Mutations in a minibinder against a bacterial peroxiredoxin

The surface covered by the binder had two neighbouring parts: a pair of strands with their connecting loop, rich in lysine and tyrosine, and a second loop leading into a helix. It belonged to a bacterial thioredoxin-dependent peroxiredoxin, an enzyme that reduces peroxides. All structures and outcomes described here were computed, and none was verified by measurement.

Target sequence: MIAPGDTVADFTLTDQSGAEVTWGALRGSPAVFFFYPKASTPGCTTEACAFRDLASEFAALGVNVFGISADSVKRQAGFATKYDLTMPLLADEQRQVIEAWGVWQEKKNYGKTYMGIVRSTVLFDADGKVAEVWSPVRVKGHADAVLARAKQLVEG

Starting sequence of the 83-residue minibinder: GREKTRRMFEKAFEIAGNILISQDVEDPELARKFEREKEWALKNVKSVEEAKRFGRRFFSYLVKVALGGDEEYAKEFERKLNQ

A model of the two together, with the target as the first chain:
Amino acid sequence: MIAPGDTVADFTLTDQSGAEVTWGALRGSPAVFFFYPKASTPGCTTEACAFRDLASEFAALGVNVFGISADSVKRQAGFATKYDLTMPLLADEQRQVIEAWGVWQEKKNYGKTYMGIVRSTVLFDADGKVAEVWSPVRVKGHADAVLARAKQLVEG
Amino acid sequence: GREKTRRMFEKAFEIAGNILISQDVEDPELARKFEREKEWALKNVKSVEEAKRFGRRFFSYLVKVALGGDEEYAKEFERKLNQ
């Protein structure tokens, strides 16, 4: 799992609209990436909607917010349309970022062992260094906690 | 018999577990309760029909506490249980 102070390798992923997002192009602004296990499920929907509802506050701080999962571009588009999500939802189908940042882990629940995304959020500063990591994430109150940390980063 | 009863419980709990996993329900206390109920049921329930009733009641509880009370999950469970 990546940690505060780390930097990450460059990447390019496609969002729900078909637009490309390249990590190197995001320098100069802090960035939030929230990882969800599966688009359009209840927990993922609640989390994404909470970030959507805070979009103007993140924008006022100059902080970019991205959702990311292993769902296809098509599934991300359906998710965005159904719940009026305005932030980019990155389709990491090959789990390039998901695995590189350490969010793809063995999980043991309900008598089963399986590989999956641990719900996580990473905040980067404007220089591309990790400022904070939340993993595992419990959805209640999470988006507000990320916003509070982002304010500290920008204002402090 | 006993084997059919055991297989019905395994089926019911597998269906329930798969639905919880598919909806990203991760709660350590719920996971412990899930295992305790499975262990209790395997020791105490004696027939296929009792196993089905137990599975339905336990899954109704899970729908309420972990799946937002959405009855579509109960319908999915019932359909899979009867396959």
């Amino acid at each position: 799992m990546i940690a505060p102070g780390d930097t990450v390798a460059d990447f390019t992923l496609t969002d729900q609209s078909g637009a490309e997002v390249t990590w190197g192009a995001l320098r100069g602004s802090p960035a939030v990436f929230f990882f969800y296990p599966k688009a359009s499920t209840p927990g993922c929907t609640t989390e994404a909607c909470a970030f959507r509802d805070l979009a103007s506050e993140f924008a006022a701080l100059g902080v970019n917010v991205f959702g990311i999962s292993a769902d296809s571009v098509k599934r991300q588009a359906g998710f965005a349309t159904k719940y009026d999500l305005t932030m980019p939802l990155l389709a990491d189908e090959q789990r390039q970022v998901i695995e590189a940042w350490g969010v793809w882990q063995e999980k043991k629940n309900y008598g089963k062992t399986y590989m999956g995304i641990v719900r996580s959020t990473v905040l980067f500063d404007a220089d591309g260094k990790v400022a904070e990591v939340w993993s595992p994430v419990r959805v209640k109150g999470h988006a507000d906690a990320v916003l509070a940390r982002a304010k500290q980063l920008v204002e402090g | 018999g006993r084997e059919k009863t055991r297989r019905m419980f395994e089926k019911a709990f597998e269906i329930a577990g798969n639905i919880l996993i598919s909806q990203d329900v991760e709660d350590p206390e719920l996971a412990r309760k899930f295992e305790r109920e499975k262990e209790w049921a395997l020791k105490n329930v004696k027939s296929v029909e009792e196993a089905k009733r137990f599975g339905r009641r336990f899954f109704s509880y899970l729908v309420k506490v972990a799946l937002g009370g959405d009855e579509e999950y109960a319908k999915e469970f019932e359909r899979k249980l009867n396959q």

In the starting model, the binder's first helix laid Leu20 against target Tyr110, Ile21 against Lys112 and Tyr114, and Gln23 against Thr41. In the binder loop that followed, Asp24 and Glu26 formed salt bridges with the target, and Val25 made a backbone hydrogen bond to Tyr110. Binder Phe34, in the second helix, also rested on that tyrosine. Each trial was made from and compared with the baseline, the best design up to that point.

In trial 1, the predicted interaction was undermined by G17L, in the binder's first helix. Gly17 had only grazed target Tyr110. With leucine there, the binder could not be placed reliably, so no new contacts were available to explain the loss.

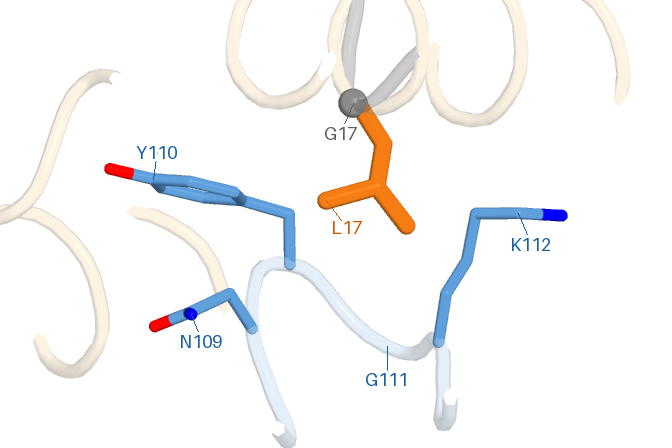
G17L beside target Asn109, Tyr110, Gly111 and Lys112, with the old residue in gray, the new one in orange and target residues in blue. Only one of the repeated predictions is pictured each time, with dashes for its possible hydrogen bonds; only those that persist from model to model count as bonds in the text.

Trial 2 tested Q23Y, at the end of the same helix, and as far as modelled binding went, it was neutral. The glutamine had rested on target Thr41, whereas the tyrosine merely brushed Lys38. A hydrogen bond also appeared between binder Asn18 and target Lys112, with no net benefit, and Gln23 stayed.

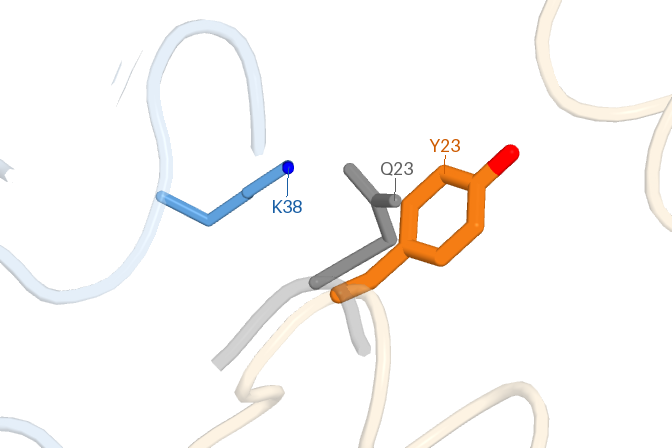
Q23Y shown with target Lys38.

With D24Y in trial 3, predicted binding came out far weaker than for the baseline. The binder's loop aspartate had sat against target Pro37 and paired with Lys107 and Arg119. The variant had no dependable bound arrangement. Either the lost charge or the bulky ring could have been responsible, and this trial alone could not separate them.

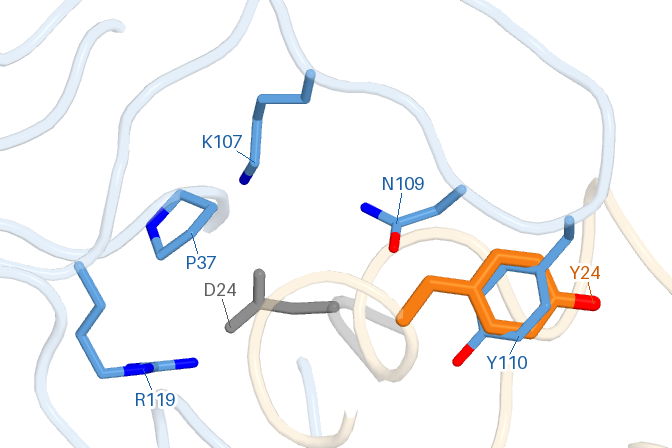
D24Y overlaid on the baseline pose, among target Pro37, Lys107, Asn109, Tyr110 and Arg119.

Trial 4 considered G17V, which tended to leave computed binding alone. Where glycine had scarcely reached the target, valine lay against Tyr110 and Lys112. Binder Asn18 again bonded to Lys112, and binder Ala31 settled on Tyr110. The added contact brought no advantage, and the mutation was not kept.

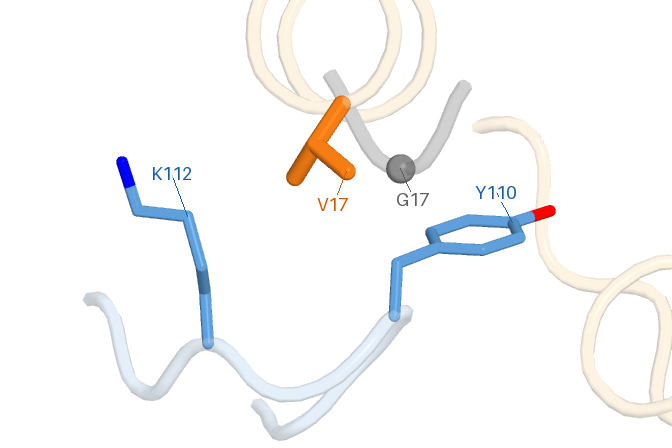
G17V next to target Tyr110 and Lys112.

For the G17R variant in trial 5, the expected strength of binding held level. Arginine touched the same target residues as valine and added a hydrogen bond to the Tyr110 backbone, while the binder's Asn18 and Ala31 contacts recurred. Since this long side chain was tolerated, size alone seemed unlikely to explain the leucine result. Gly17 remained.

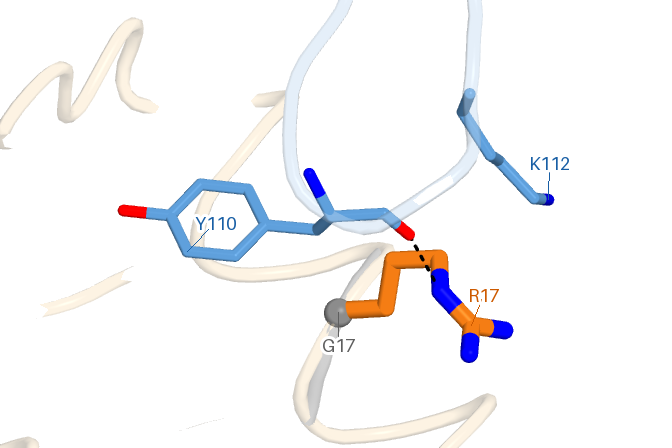
G17R next to target Tyr110 and Lys112.

In trial 6, the modelled interaction was weakened by E26Y, in the binder loop. Glu26 had formed a salt bridge with target Lys107, and no trustworthy pose emerged for the variant. An uncharged tyrosine cannot replace that pairing, which may have helped hold the loop against the target strand.

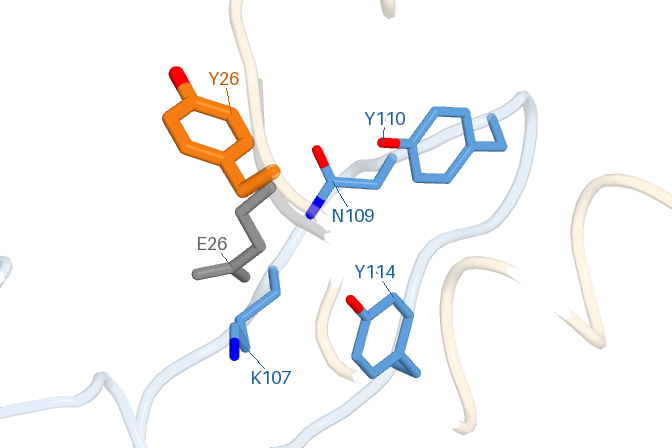
E26Y overlaid on the baseline pose, near target Lys107, Asn109, Tyr110 and Tyr114.

Trial 7 combined F9V and E14S in the binder's first helix, and for predicted binding the pair was beneficial. Position 9 had no lasting target contact before or after. Glu14 had only skimmed target Lys112, whereas the shorter serine hydrogen-bonded to it, as did binder Asn18. The serine bond was a plausible contributor, since the Asn18 bond had appeared earlier without a gain, but neither mutation was tested alone. Both entered the baseline.

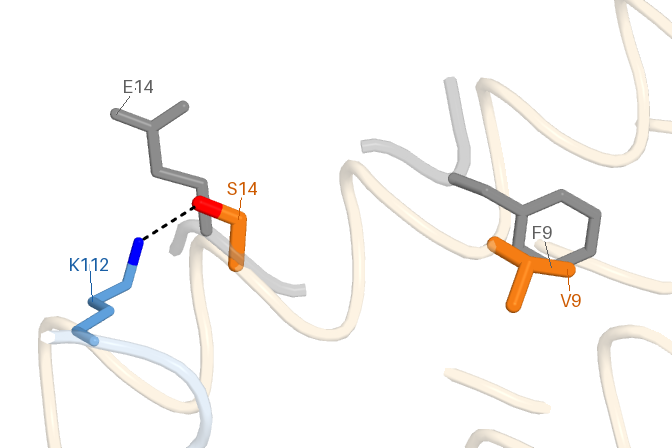
E14S, made together with F9V, shown with target Lys112.

Trial 8 introduced Q23E, and its predicted consequence for complex formation was a loss. In this baseline, binder Gln23 lightly touched target Thr41 and Pro42. Glutamate instead lay against Lys38 and formed salt bridges with Lys38 and Arg75. These apparently favorable contacts did not explain the result, and glutamine was retained.

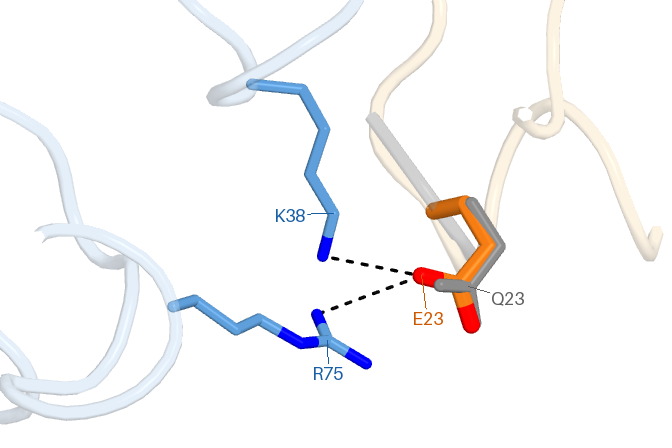
Q23E with target Lys38 and Arg75.

With A31P in the binder's second helix, computed binding in trial 9 came out weaker than for the baseline. Alanine had just reached target Tyr110, while proline pressed on both Asn109 and Tyr110. However, binder Val25 lost its backbone bond to Tyr110, and binder Glu26 lost its salt bridge to Lys107 and a hydrogen bond to Asn109. Proline's constrained backbone may have displaced the preceding loop.

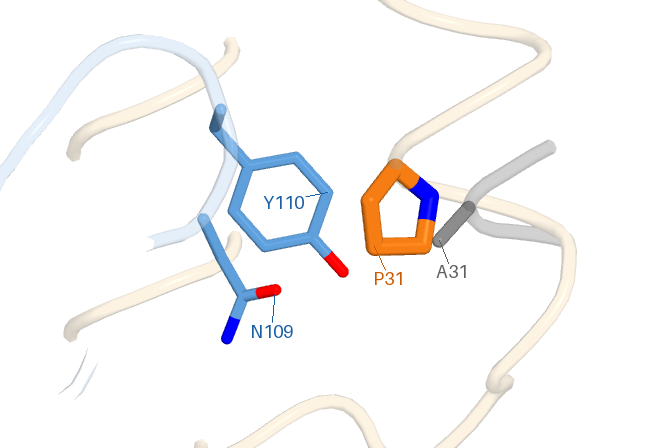
A31P beside target Asn109 and Tyr110.

Trial 10 considered A31D, which tended to improve modelled binding. In place of alanine's glancing touch, aspartate lay against target Tyr110 and hydrogen-bonded to its backbone, without the losses seen with proline. A short carboxylate is a good acceptor for a backbone amide, and it probably gave the binder another hold on the target loop. A31D was carried forward.

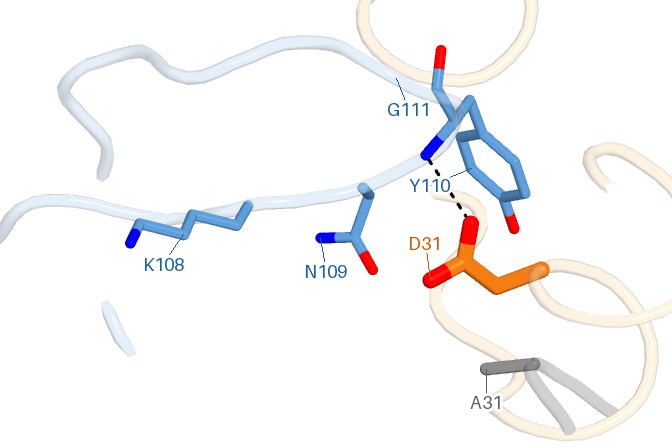
A31D beside target Lys108, Asn109, Tyr110 and Gly111.

In trial 11, the predicted interaction was reinforced by D24A, which joined the baseline. By then, binder Asp24 rested on target Pro37 and Thr41 and paired with Arg119. Alanine kept the first two contacts and gave up the salt bridge. The cost of stripping water from a carboxylate may have outweighed that pairing. In hindsight, bulk was a likelier cause of the tyrosine result than lost charge.

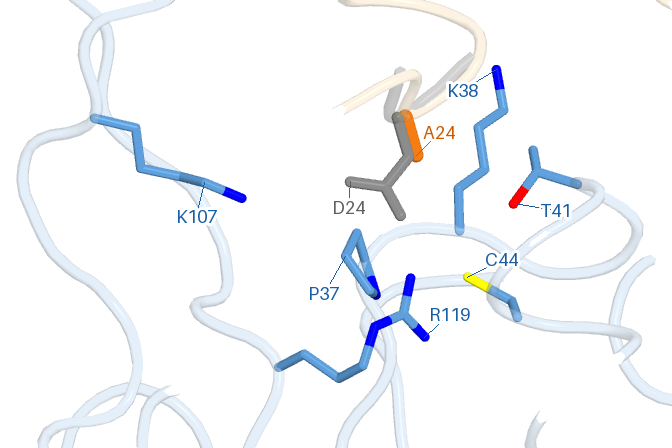
D24A among target Pro37, Lys38, Thr41, Cys44, Lys107 and Arg119.

Trial 12 paired A24M with D27N in the binder loop, and for expected binding the combination was strongly detrimental. Methionine kept alanine's contact with target Pro37 but exchanged Thr41 for Lys38. Residue 27 only brushed target Tyr110 in either form. Crowding at position 24 would fit the tyrosine and alanine results, although an effect of removing the Asp27 charge could not be excluded. Neither mutation was kept.

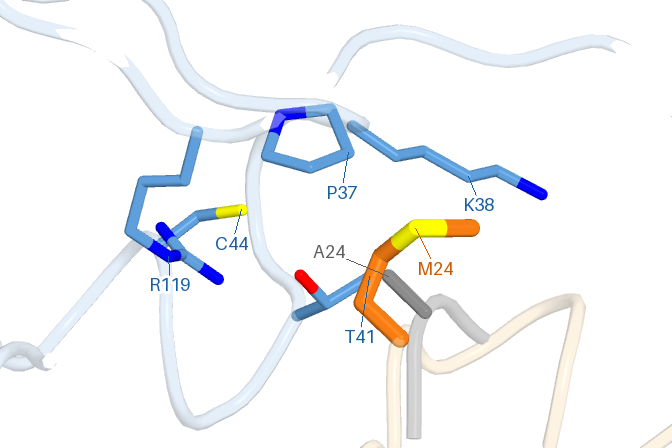
A24M among target Pro37, Lys38, Thr41, Cys44 and Arg119.

Trial 13 brought K64G into the binder's third helix, with no real difference to computed complex formation. Neither residue made sustained contact with the target. Glycine generally destabilizes helices, but no such cost was evident in this comparison. The baseline kept Lys64.

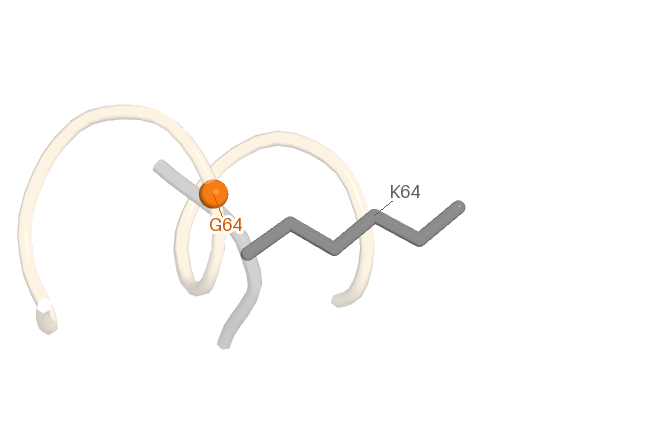
K64G, with no target residue close enough to be drawn.

With V25L in trial 14, predicted binding came out about equal to the baseline. Both residues made the backbone hydrogen bond to target Tyr110. A main-chain bond could presumably tolerate this modest exchange of aliphatic side chains, and Val25 stayed.

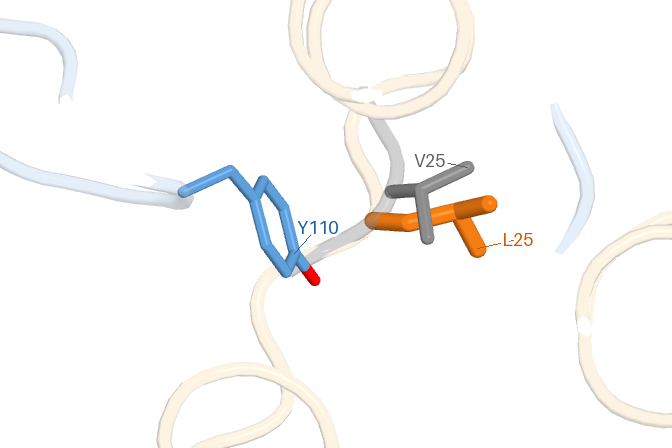
V25L beside target Tyr110.

Trial 15 considered E26P, which worsened modelled binding sharply. The salt bridge to target Lys107 gave way to a proline contact with Asn109, and neighbouring binder Val25 lost its backbone bond to Tyr110. Like tyrosine, proline removed the charge, and it probably also distorted the loop, which would account for the larger penalty.

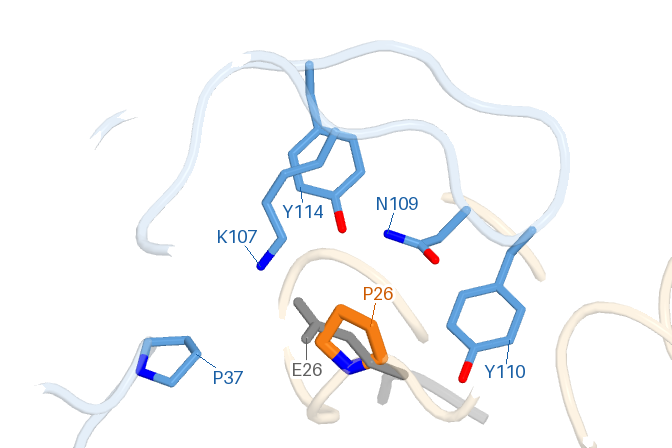
E26P with target Pro37, Lys107, Asn109, Tyr110 and Tyr114.

For the V25Y variant in trial 16, the predicted strength of binding shrank. The backbone hydrogen bond to target Tyr110 survived, so the contacts left the decline unexplained. Given that leucine was tolerated, the larger, more polar ring may have suited the binder loop less well.

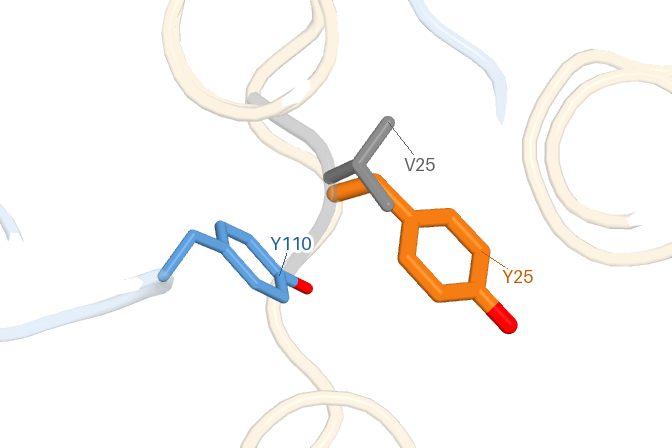
V25Y beside target Tyr110.

In trial 17, the computed interaction was undisturbed by S60A, in the binder's third helix. Alanine usually favors a helix more than serine does, but neither residue engaged the target consistently, and the baseline was unchanged.

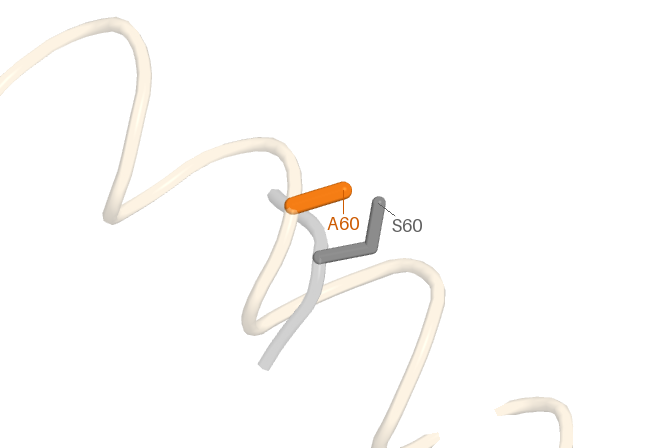
S60A, with no target residue near enough to appear.

Trial 18 tested V45S, which was neutral as far as predicted binding went. This binder loop position had no persistent target contact with either a nonpolar or a polar side chain, which probably explained its indifference. Val45 was retained.

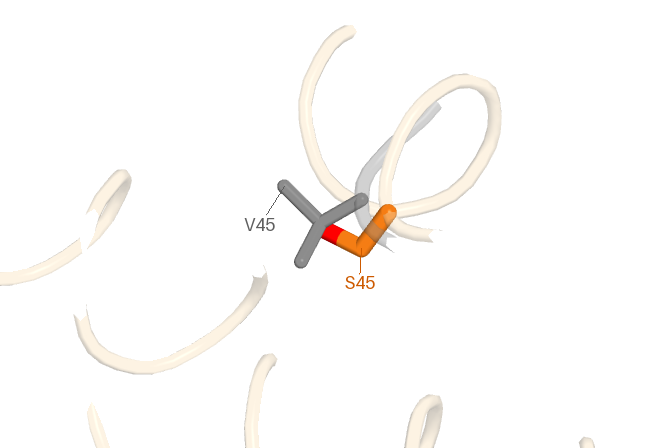
V45S, with no target residue within drawing range.

The best design overall was the one from trial 11, carrying F9V, E14S, D24A and A31D. It ranked far above the start in predicted binding, and its interface was modelled with confidence.

Final sequence: GREKTRRMVEKAFSIAGNILISQAVEDPELDRKFEREKEWALKNVKSVEEAKRFGRRFFSYLVKVALGGDEEYAKEFERKLNQ

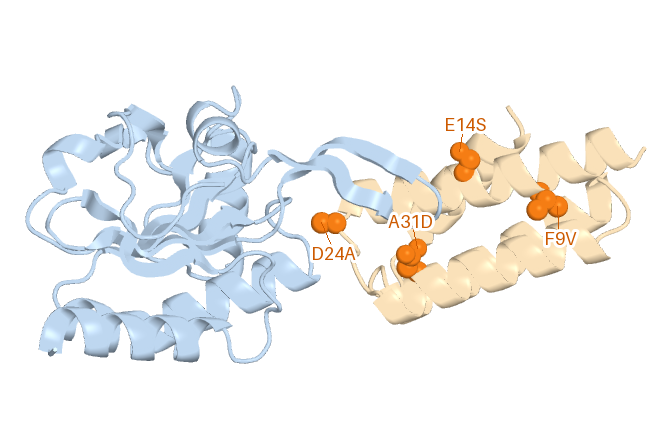
The whole final complex, with the target in pale blue, the binder in pale orange and the side chains that differ from the start as orange spheres.

Taken together, the predictions favored a binder that surrounded target Tyr110 and Lys112 with nonpolar packing and hydrogen bonds. Binder Leu20 and Phe34 lay on Tyr110, and Ile21 on Lys112 and Tyr114, although none of these binder residues was varied. Aspartate was preferred at binder position 31, where it reached the Tyr110 backbone. The small polar side chains of binder Ser14 and Asn18 bonded to Lys112, with the caveat that serine was only assessed alongside F9V.

Around the binder loop, Ser22 made a backbone hydrogen bond to target Lys38. The models favored a small alanine at position 24 against target Pro37 and Thr41, valine or leucine at 25 with its backbone bonded to Tyr110, and glutamate at 26 to pair with Lys107. They disfavored tyrosine at binder positions 24 to 26, proline at 26 or 31, leucine at 17, glutamate at 23, and A24M combined with D27N. Single mutations outside the interface changed little, and extra contacts or salt bridges were no assurance of stronger predicted binding.